# Mutating a minibinder against a Prevotella lipocalin-like protein

The target is a lipocalin-like domain-containing protein from Prevotella.

Target sequence: MNTIKKLATCCIALAAALNANAIGTETTSTAVCVQNINAQWTGDATGFWKARIGANVKDIPNSCPGLYSKVDKTDFGDGTYLYSYLKNEEEVFSVTTDDAGTINSVSIAMGSGIELSLMGIKVTADTKYHTLMKAVPTKIKWVLNLGELRLNLGSEKVYCEPFIRDLTQRGQNKLAKMKDTERLIPVTLTDIEPDAILWKITIE

Starting binder sequence: MKKKRIKNRKLYKLIFRRLKHMLKYLERKGEEDSPIFKFIRDLRLELNKDIPKKSKEDFEKYKKLVKGLMKEVFQ

None of these binders has been made or tested, so every structure and binding effect here is a computed prediction.

## His21 to Asp

Does changing the binder's His21 to Asp hurt binding? Yes, it is predicted to bind far worse than the template, the best design so far and the base for each mutant. His21, in helix 1, rests against the target's Phe76 and Thr80 and hydrogen-bonds to its Asp78. The mutant has no reliable placement, but a likely cause is that Asp removes the ring and brings negative charge near another carboxylate.

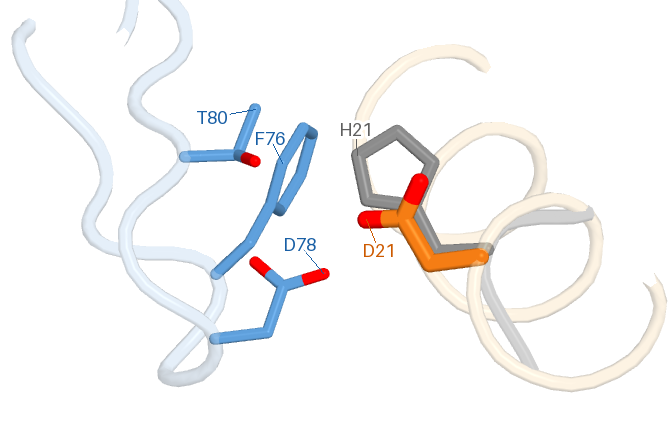
His21 to Asp, overlaid on the template's pose near target Phe76, Asp78 and Thr80, with the old side chain gray, the new one orange and target residues blue. Only one of the repeated predictions is pictured each time, with dashes for its possible hydrogen bonds; only those that persist from model to model count as bonds in the text.

## Arg9 to Val

Is there any binding penalty from Arg9 to Val? None is predicted, and no bonus either, so the template stays. Arg9, in helix 1, touches the target's Ala109 and hydrogen-bonds to the backbone of its Met110. The shorter Val makes no lasting contact, while binder Met70 newly meets target Phe76. Arg9's contacts appear dispensable, or their loss is offset.

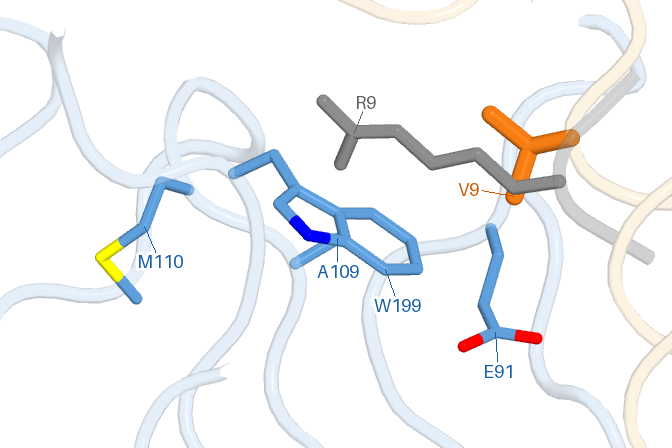
Arg9 to Val, with target Glu91, Ala109, Met110 and Trp199.

## Arg17 to Tyr

Arg17 to Tyr would impair recognition of the target. True? True, predicted recognition falls sharply. Arg17, in helix 1, lies against the target's Phe76 and close to its Lys200. Removing a positive charge beside lysine might seem helpful, yet the mutant cannot be placed with confidence. Perhaps a rigid ring fits this spot less well than a flexible chain.

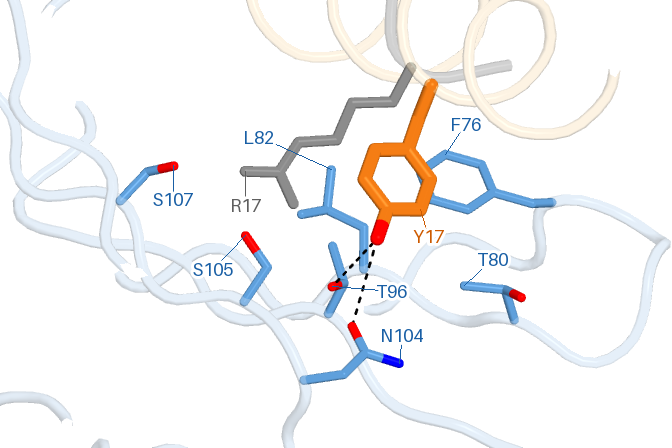
Arg17 to Tyr, with target residues including Phe76, Thr80 and Leu82.

## Leu23 to Gln and Phe37 to Asn

What do Leu23 to Gln and Phe37 to Asn together do to binding? They greatly weaken it in the prediction. Leu23 in helix 1 meets the target's Leu146, and Phe37 in helix 2 meets the neighboring Asn145. Both hydrophobic side chains turn polar, and no trustworthy pose emerges. Lost packing against this target loop is plausible, though neither mutation can be blamed individually.

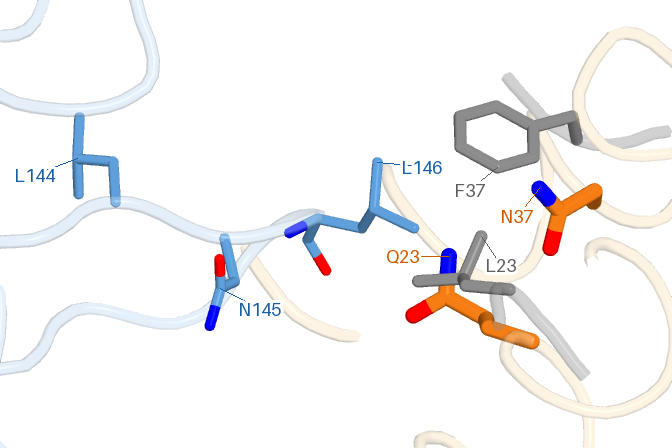
Leu23 to Gln and Phe37 to Asn, with target Leu144, Asn145 and Leu146.

## Arg44 to Met

Is the Arg44 to Met mutant a poorer binder than the template? Yes, it is modelled as much poorer. From helix 2, Arg44 forms a salt bridge with the target's Glu148 and a hydrogen bond to the backbone of its Leu146. Met is long and flexible but can supply neither interaction, which probably explains why the mutant finds no dependable pose.

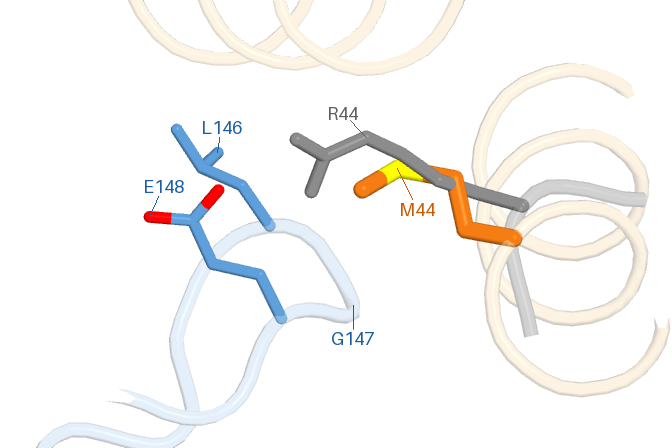
Arg44 to Met, with target Leu146, Gly147 and Glu148.

## His21 to Trp

Does His21 to Trp hurt binding? Yes, the predicted loss is large, and the binder's position becomes uncertain. Trp keeps an aromatic ring and a hydrogen-bond donor, but is considerably bulkier. Taken with the Asp result, this suggests that the site formed by the target's Phe76, Asp78 and Thr80 favors histidine's particular size and bonding geometry.

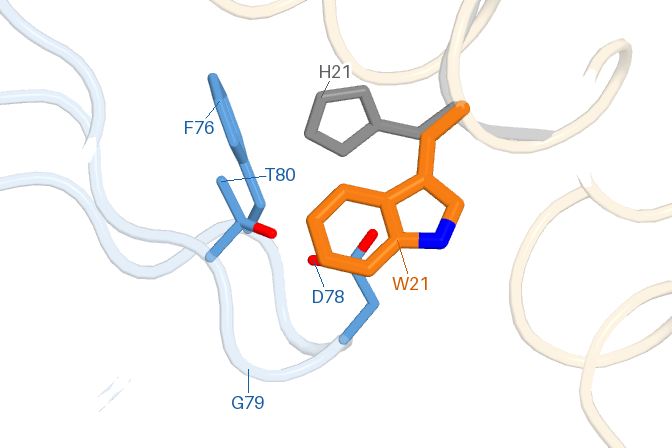
His21 to Trp, overlaid on the template's pose near target Phe76, Asp78, Gly79 and Thr80.

## Lys10 to Arg and Arg41 to Met

Is there any penalty from pairing Lys10 to Arg with Arg41 to Met? Yes, a heavy one is predicted. Lys10 in helix 1 forms a salt bridge with the target's Asp72, and Arg41 in helix 2 leans on its Leu144. Arg preserves the charge at position 10, whereas Met removes it at 41. That makes Met41 the likelier suspect, but the mutations arrive together and yield no reliable pose to inspect.

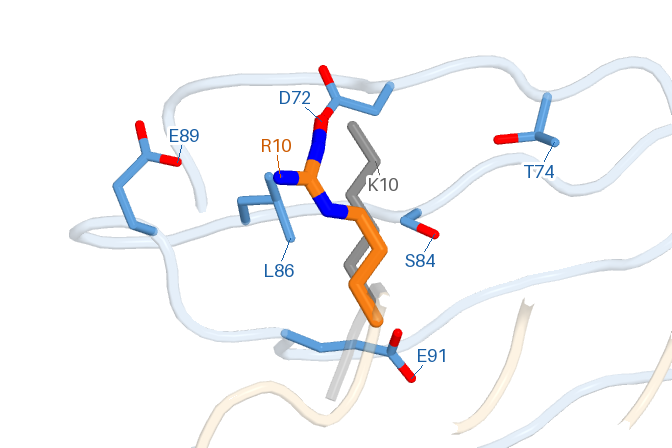
Lys10 to Arg, with target residues including Asp72, Leu86 and Glu89.

## Arg5 to Phe and Leu23 to Trp

Combining Arg5 to Phe with Leu23 to Trp would impair recognition. True? True, and severely, according to the prediction. Arg5, in the binder's opening loop, only grazes the target's Met110, Gly111 and Ala125, while Leu23 sits against its Leu146. The mutant has no convincing placement. Trp may be ill-shaped for Leu23's spot, although Phe5 could also contribute.

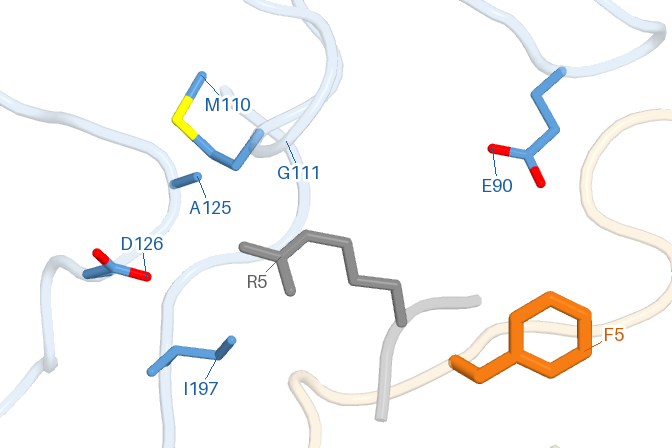
Arg5 to Phe, with target residues including Met110, Gly111 and Ala125.

## Lys10 to Arg and Lys13 to Asn

What do Lys10 to Arg and Lys13 to Asn do to binding? They are predicted to strengthen it, and this mutant becomes the template. Arg10 keeps the salt bridge to the target's Asp72, adds one to its Glu89 and rests on its Leu86. Arginine's broad charged tip suits such an acidic patch.

One helical turn along, Lys13 gives up a salt bridge to target Glu91 and hydrogen bonds to target Ser94 and Ser107. Asn13 instead hydrogen-bonds to the target's Glu91 and Lys200, as an amide can both donate and accept, and touches its Trp199. Binder Tyr25 and Phe74 also gain contacts with target Asp78 and Gly77, respectively. Neither mutation earns the credit alone, though Arg10 is evidently compatible with a better design.

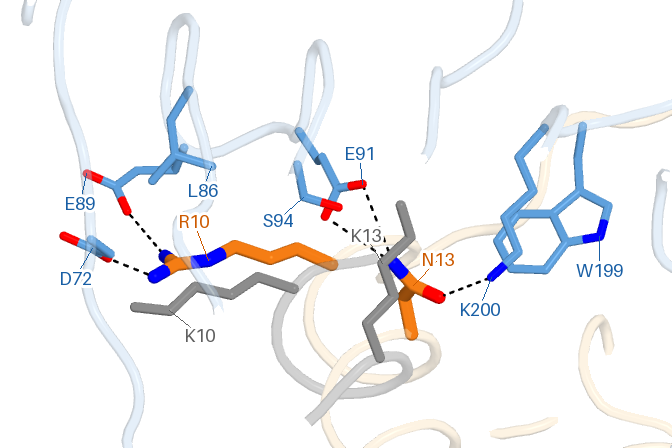
Lys10 to Arg and Lys13 to Asn, with target residues including Asp72, Glu89, Glu91, Trp199 and Lys200.

## Leu23 to Tyr

Is the Leu23 to Tyr mutant a poorer binder than the template? Yes, far poorer in the prediction. Tyr still contacts the target's Leu146. Binder Lys24 and Arg41 even gain salt bridges to target Glu204 and Asp180, and binder Phe16 meets target Glu161, though binder Lys20 loses its packing against target Glu148. These changes do not readily explain so large a drop, but this lone mutation suggests that leucine's shape matters.

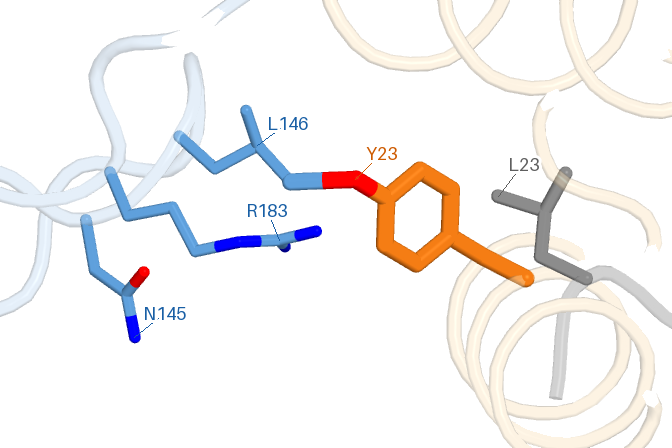
Leu23 to Tyr, with target Asn145, Leu146 and Arg183.

## Lys24 to Met

Does Lys24 to Met hurt binding? No, it is predicted to help, and Met24 joins the template. Lys24, in helix 1, lies against the target's Leu146, whereas Met only brushes it, so the contacts do not account for the gain. Possibly an uncharged side chain is more comfortable beside this hydrophobic residue.

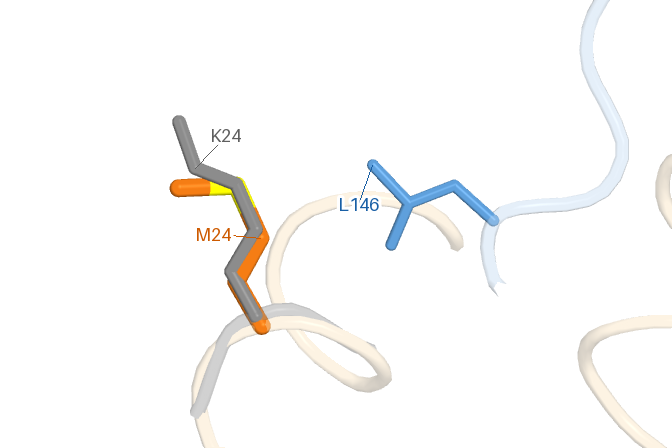
Lys24 to Met, with target Leu146.

## Arg18 to Tyr

Is there any penalty from Arg18 to Tyr? Yes, a clear penalty is predicted. Arg18, in helix 1, rests on the target's Phe76. Tyr keeps that contact and adds target Thr74, while binder Lys3 and Arg17 also pick up contacts. The extra packing leaves the decline unexplained, although losing a positive charge near the target's Asp75 may play a part.

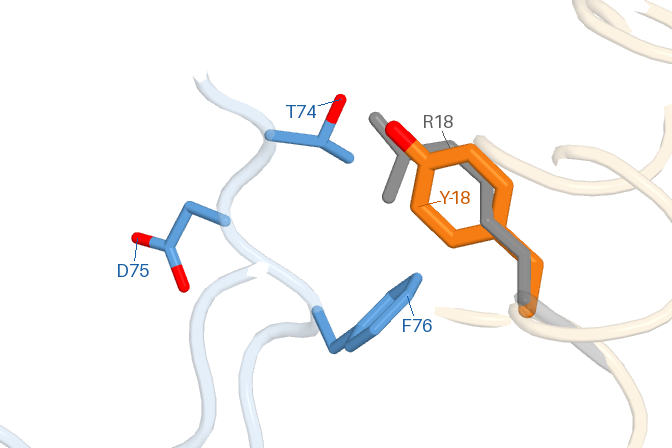
Arg18 to Tyr, with target Thr74, Asp75 and Phe76.

## Lys7 to Thr

Lys7 to Thr would impair recognition. True? True, modelled recognition is much worse. Lys7, in the opening loop, has no persistent target contact. Thr touches the target's Glu90, but the binder shifts: its Arg9 loses the hydrogen bond to target Met110, and its Phe37 and Arg41 leave target Asn145. A residue without contacts of its own can apparently influence how the whole binder sits.

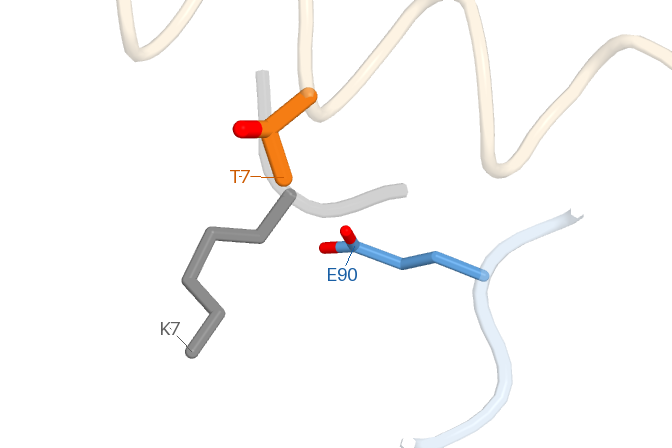
Lys7 to Thr near target Glu90, with the old binder overlaid on the new pose.

## Arg17 to Tyr and Arg41 to Lys

What do Arg17 to Tyr and Arg41 to Lys do to binding? They weaken predicted binding greatly. Tyr17 stays against the target's Phe76 and trades Arg17's hydrogen bond to target Ser94 for bonds to target Glu161 and Lys200. Lys41 merely skims the target's Leu146 and Gly147, where Arg41 lies against its Leu144 and Asn145. Binder Phe37 and Leu45 also lose contact with target Asn145 and Trp142. Tyr17 alone fares badly in the starting design, so it may suffice here, but helix 2's looser hold could contribute.

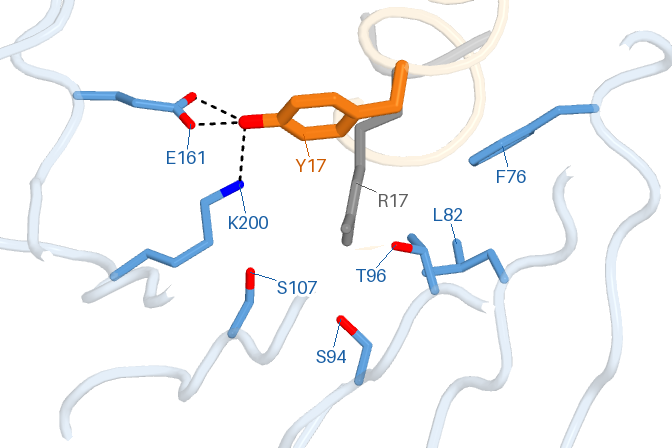
Arg17 to Tyr, with target residues including Phe76, Ser94, Glu161 and Lys200.

## Asn13 to Gln and Arg44 to Phe

Is the mutant with Asn13 to Gln and Arg44 to Phe a poorer binder than the template? Yes, it is expected to be much poorer, and its pose is unresolved. Gln lengthens the side chain that touches the target's Trp199 and hydrogen-bonds to its Lys200. Phe, like Met earlier, cannot reproduce Arg44's bonds to target Glu148 and the Leu146 backbone. That shared loss is a plausible cause, leaving Gln13's own effect unknown.

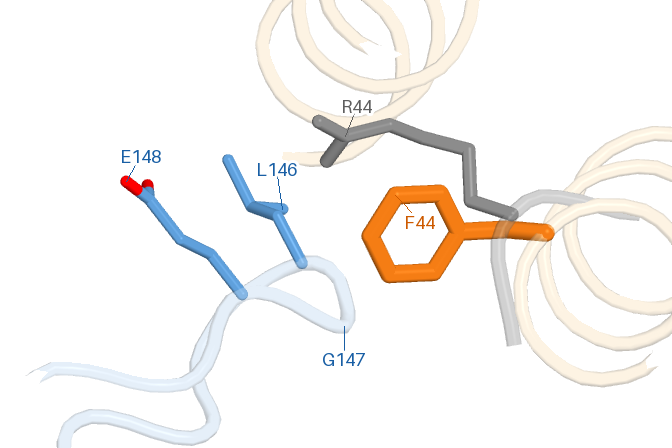
Arg44 to Phe, with target Leu146, Gly147 and Glu148.

## Lys4 to Pro and Leu23 to Ile

Do Lys4 to Pro and Leu23 to Ile hurt binding? Yes, the computed loss is large. Lys4, in the opening loop, lightly touches the target's Ile197, while Pro makes no consistent contact. Ile23 still meets target Leu146. Such small contact changes explain little: Pro may constrain the loop, or Ile's branching near the backbone may suit the helix less well.

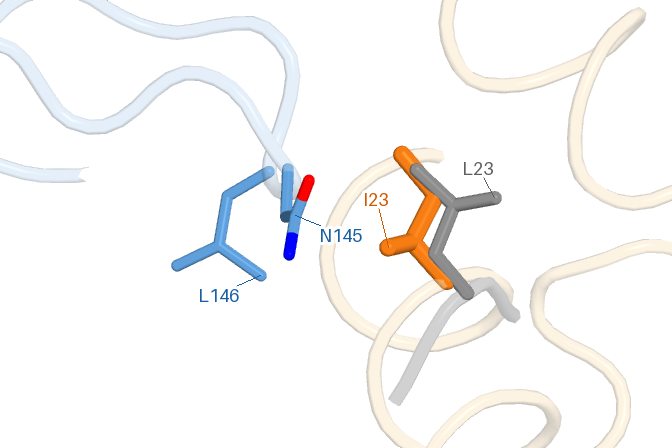
Leu23 to Ile, with target Asn145 and Leu146.

## Pro52 to Asp

Is there any penalty from Pro52 to Asp? None; the prediction is a bonus, and the mutation is kept. Pro52, in the loop after helix 2, simply rests against the target's Arg165. Asp forms a salt bridge with it, and this charge pairing probably drives the gain. The backbone of binder Lys4 also gains a hydrogen bond to target Arg165, and binder Arg41 forms a salt bridge with target Asp180, although binder Leu45 loses contact with target Trp142.

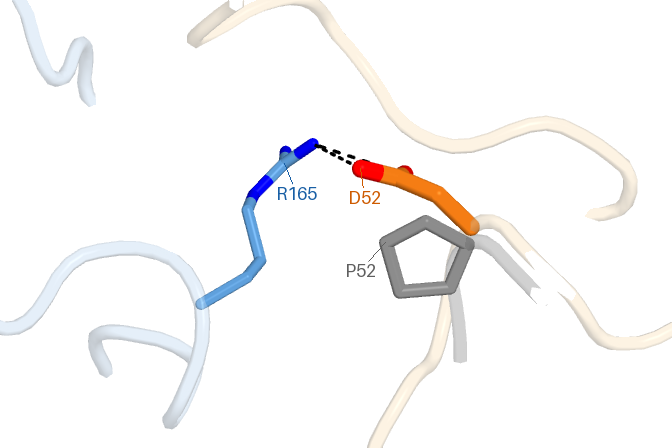
Pro52 to Asp, with target Arg165.

## What the predictions favor

The best design carries Lys10 to Arg, Lys13 to Asn, Lys24 to Met and Pro52 to Asp. It is predicted to bind far better than the starting design, with a confidently modelled interface.

Final binder sequence: MKKKRIKNRRLYNLIFRRLKHMLMYLERKGEEDSPIFKFIRDLRLELNKDIDKKSKEDFEKYKKLVKGLMKEVFQ

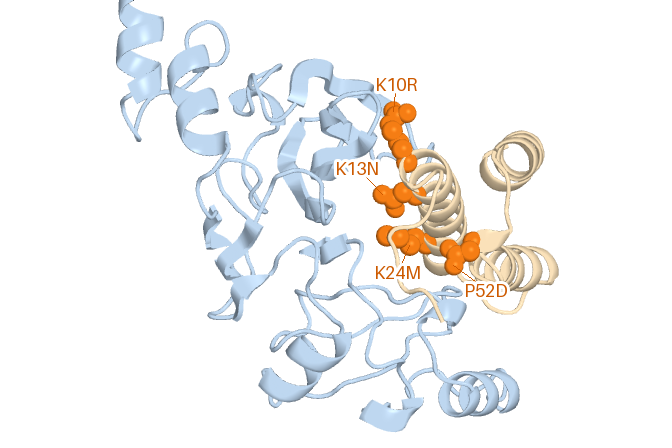
The final complex, with the target pale blue, the binder pale orange and side chains that differ from the start as orange spheres.

Along helix 1, the predictions favor Arg10 at the target's acidic Asp72, together with the small amide Asn13 at its Trp199 and Lys200. They favor binder Arg17 and Arg18 against target Phe76, and the compact ring of binder His21 bonded to target Asp78. Near target Leu146, the binder does best with aliphatic Leu23 and uncharged Met24.

In and after helix 2, complementary charges are favored: binder Arg44 for target Glu148, binder Asp52 for target Arg165 and, less certainly, binder Arg41 for target Asp180. The binder's Lys20, Tyr12 and Asn48 also make contacts, but no mutant probes their importance.

The predictions argue against Tyr at binder positions 17, 18 or 23, Asp or Trp at 21, and an uncharged residue at 44. Position 9 tolerates Val, but Thr at 7 is costly despite Lys7's lack of contacts. Added contacts alone are a poor guide, since several mutants gain them and are still predicted to bind worse.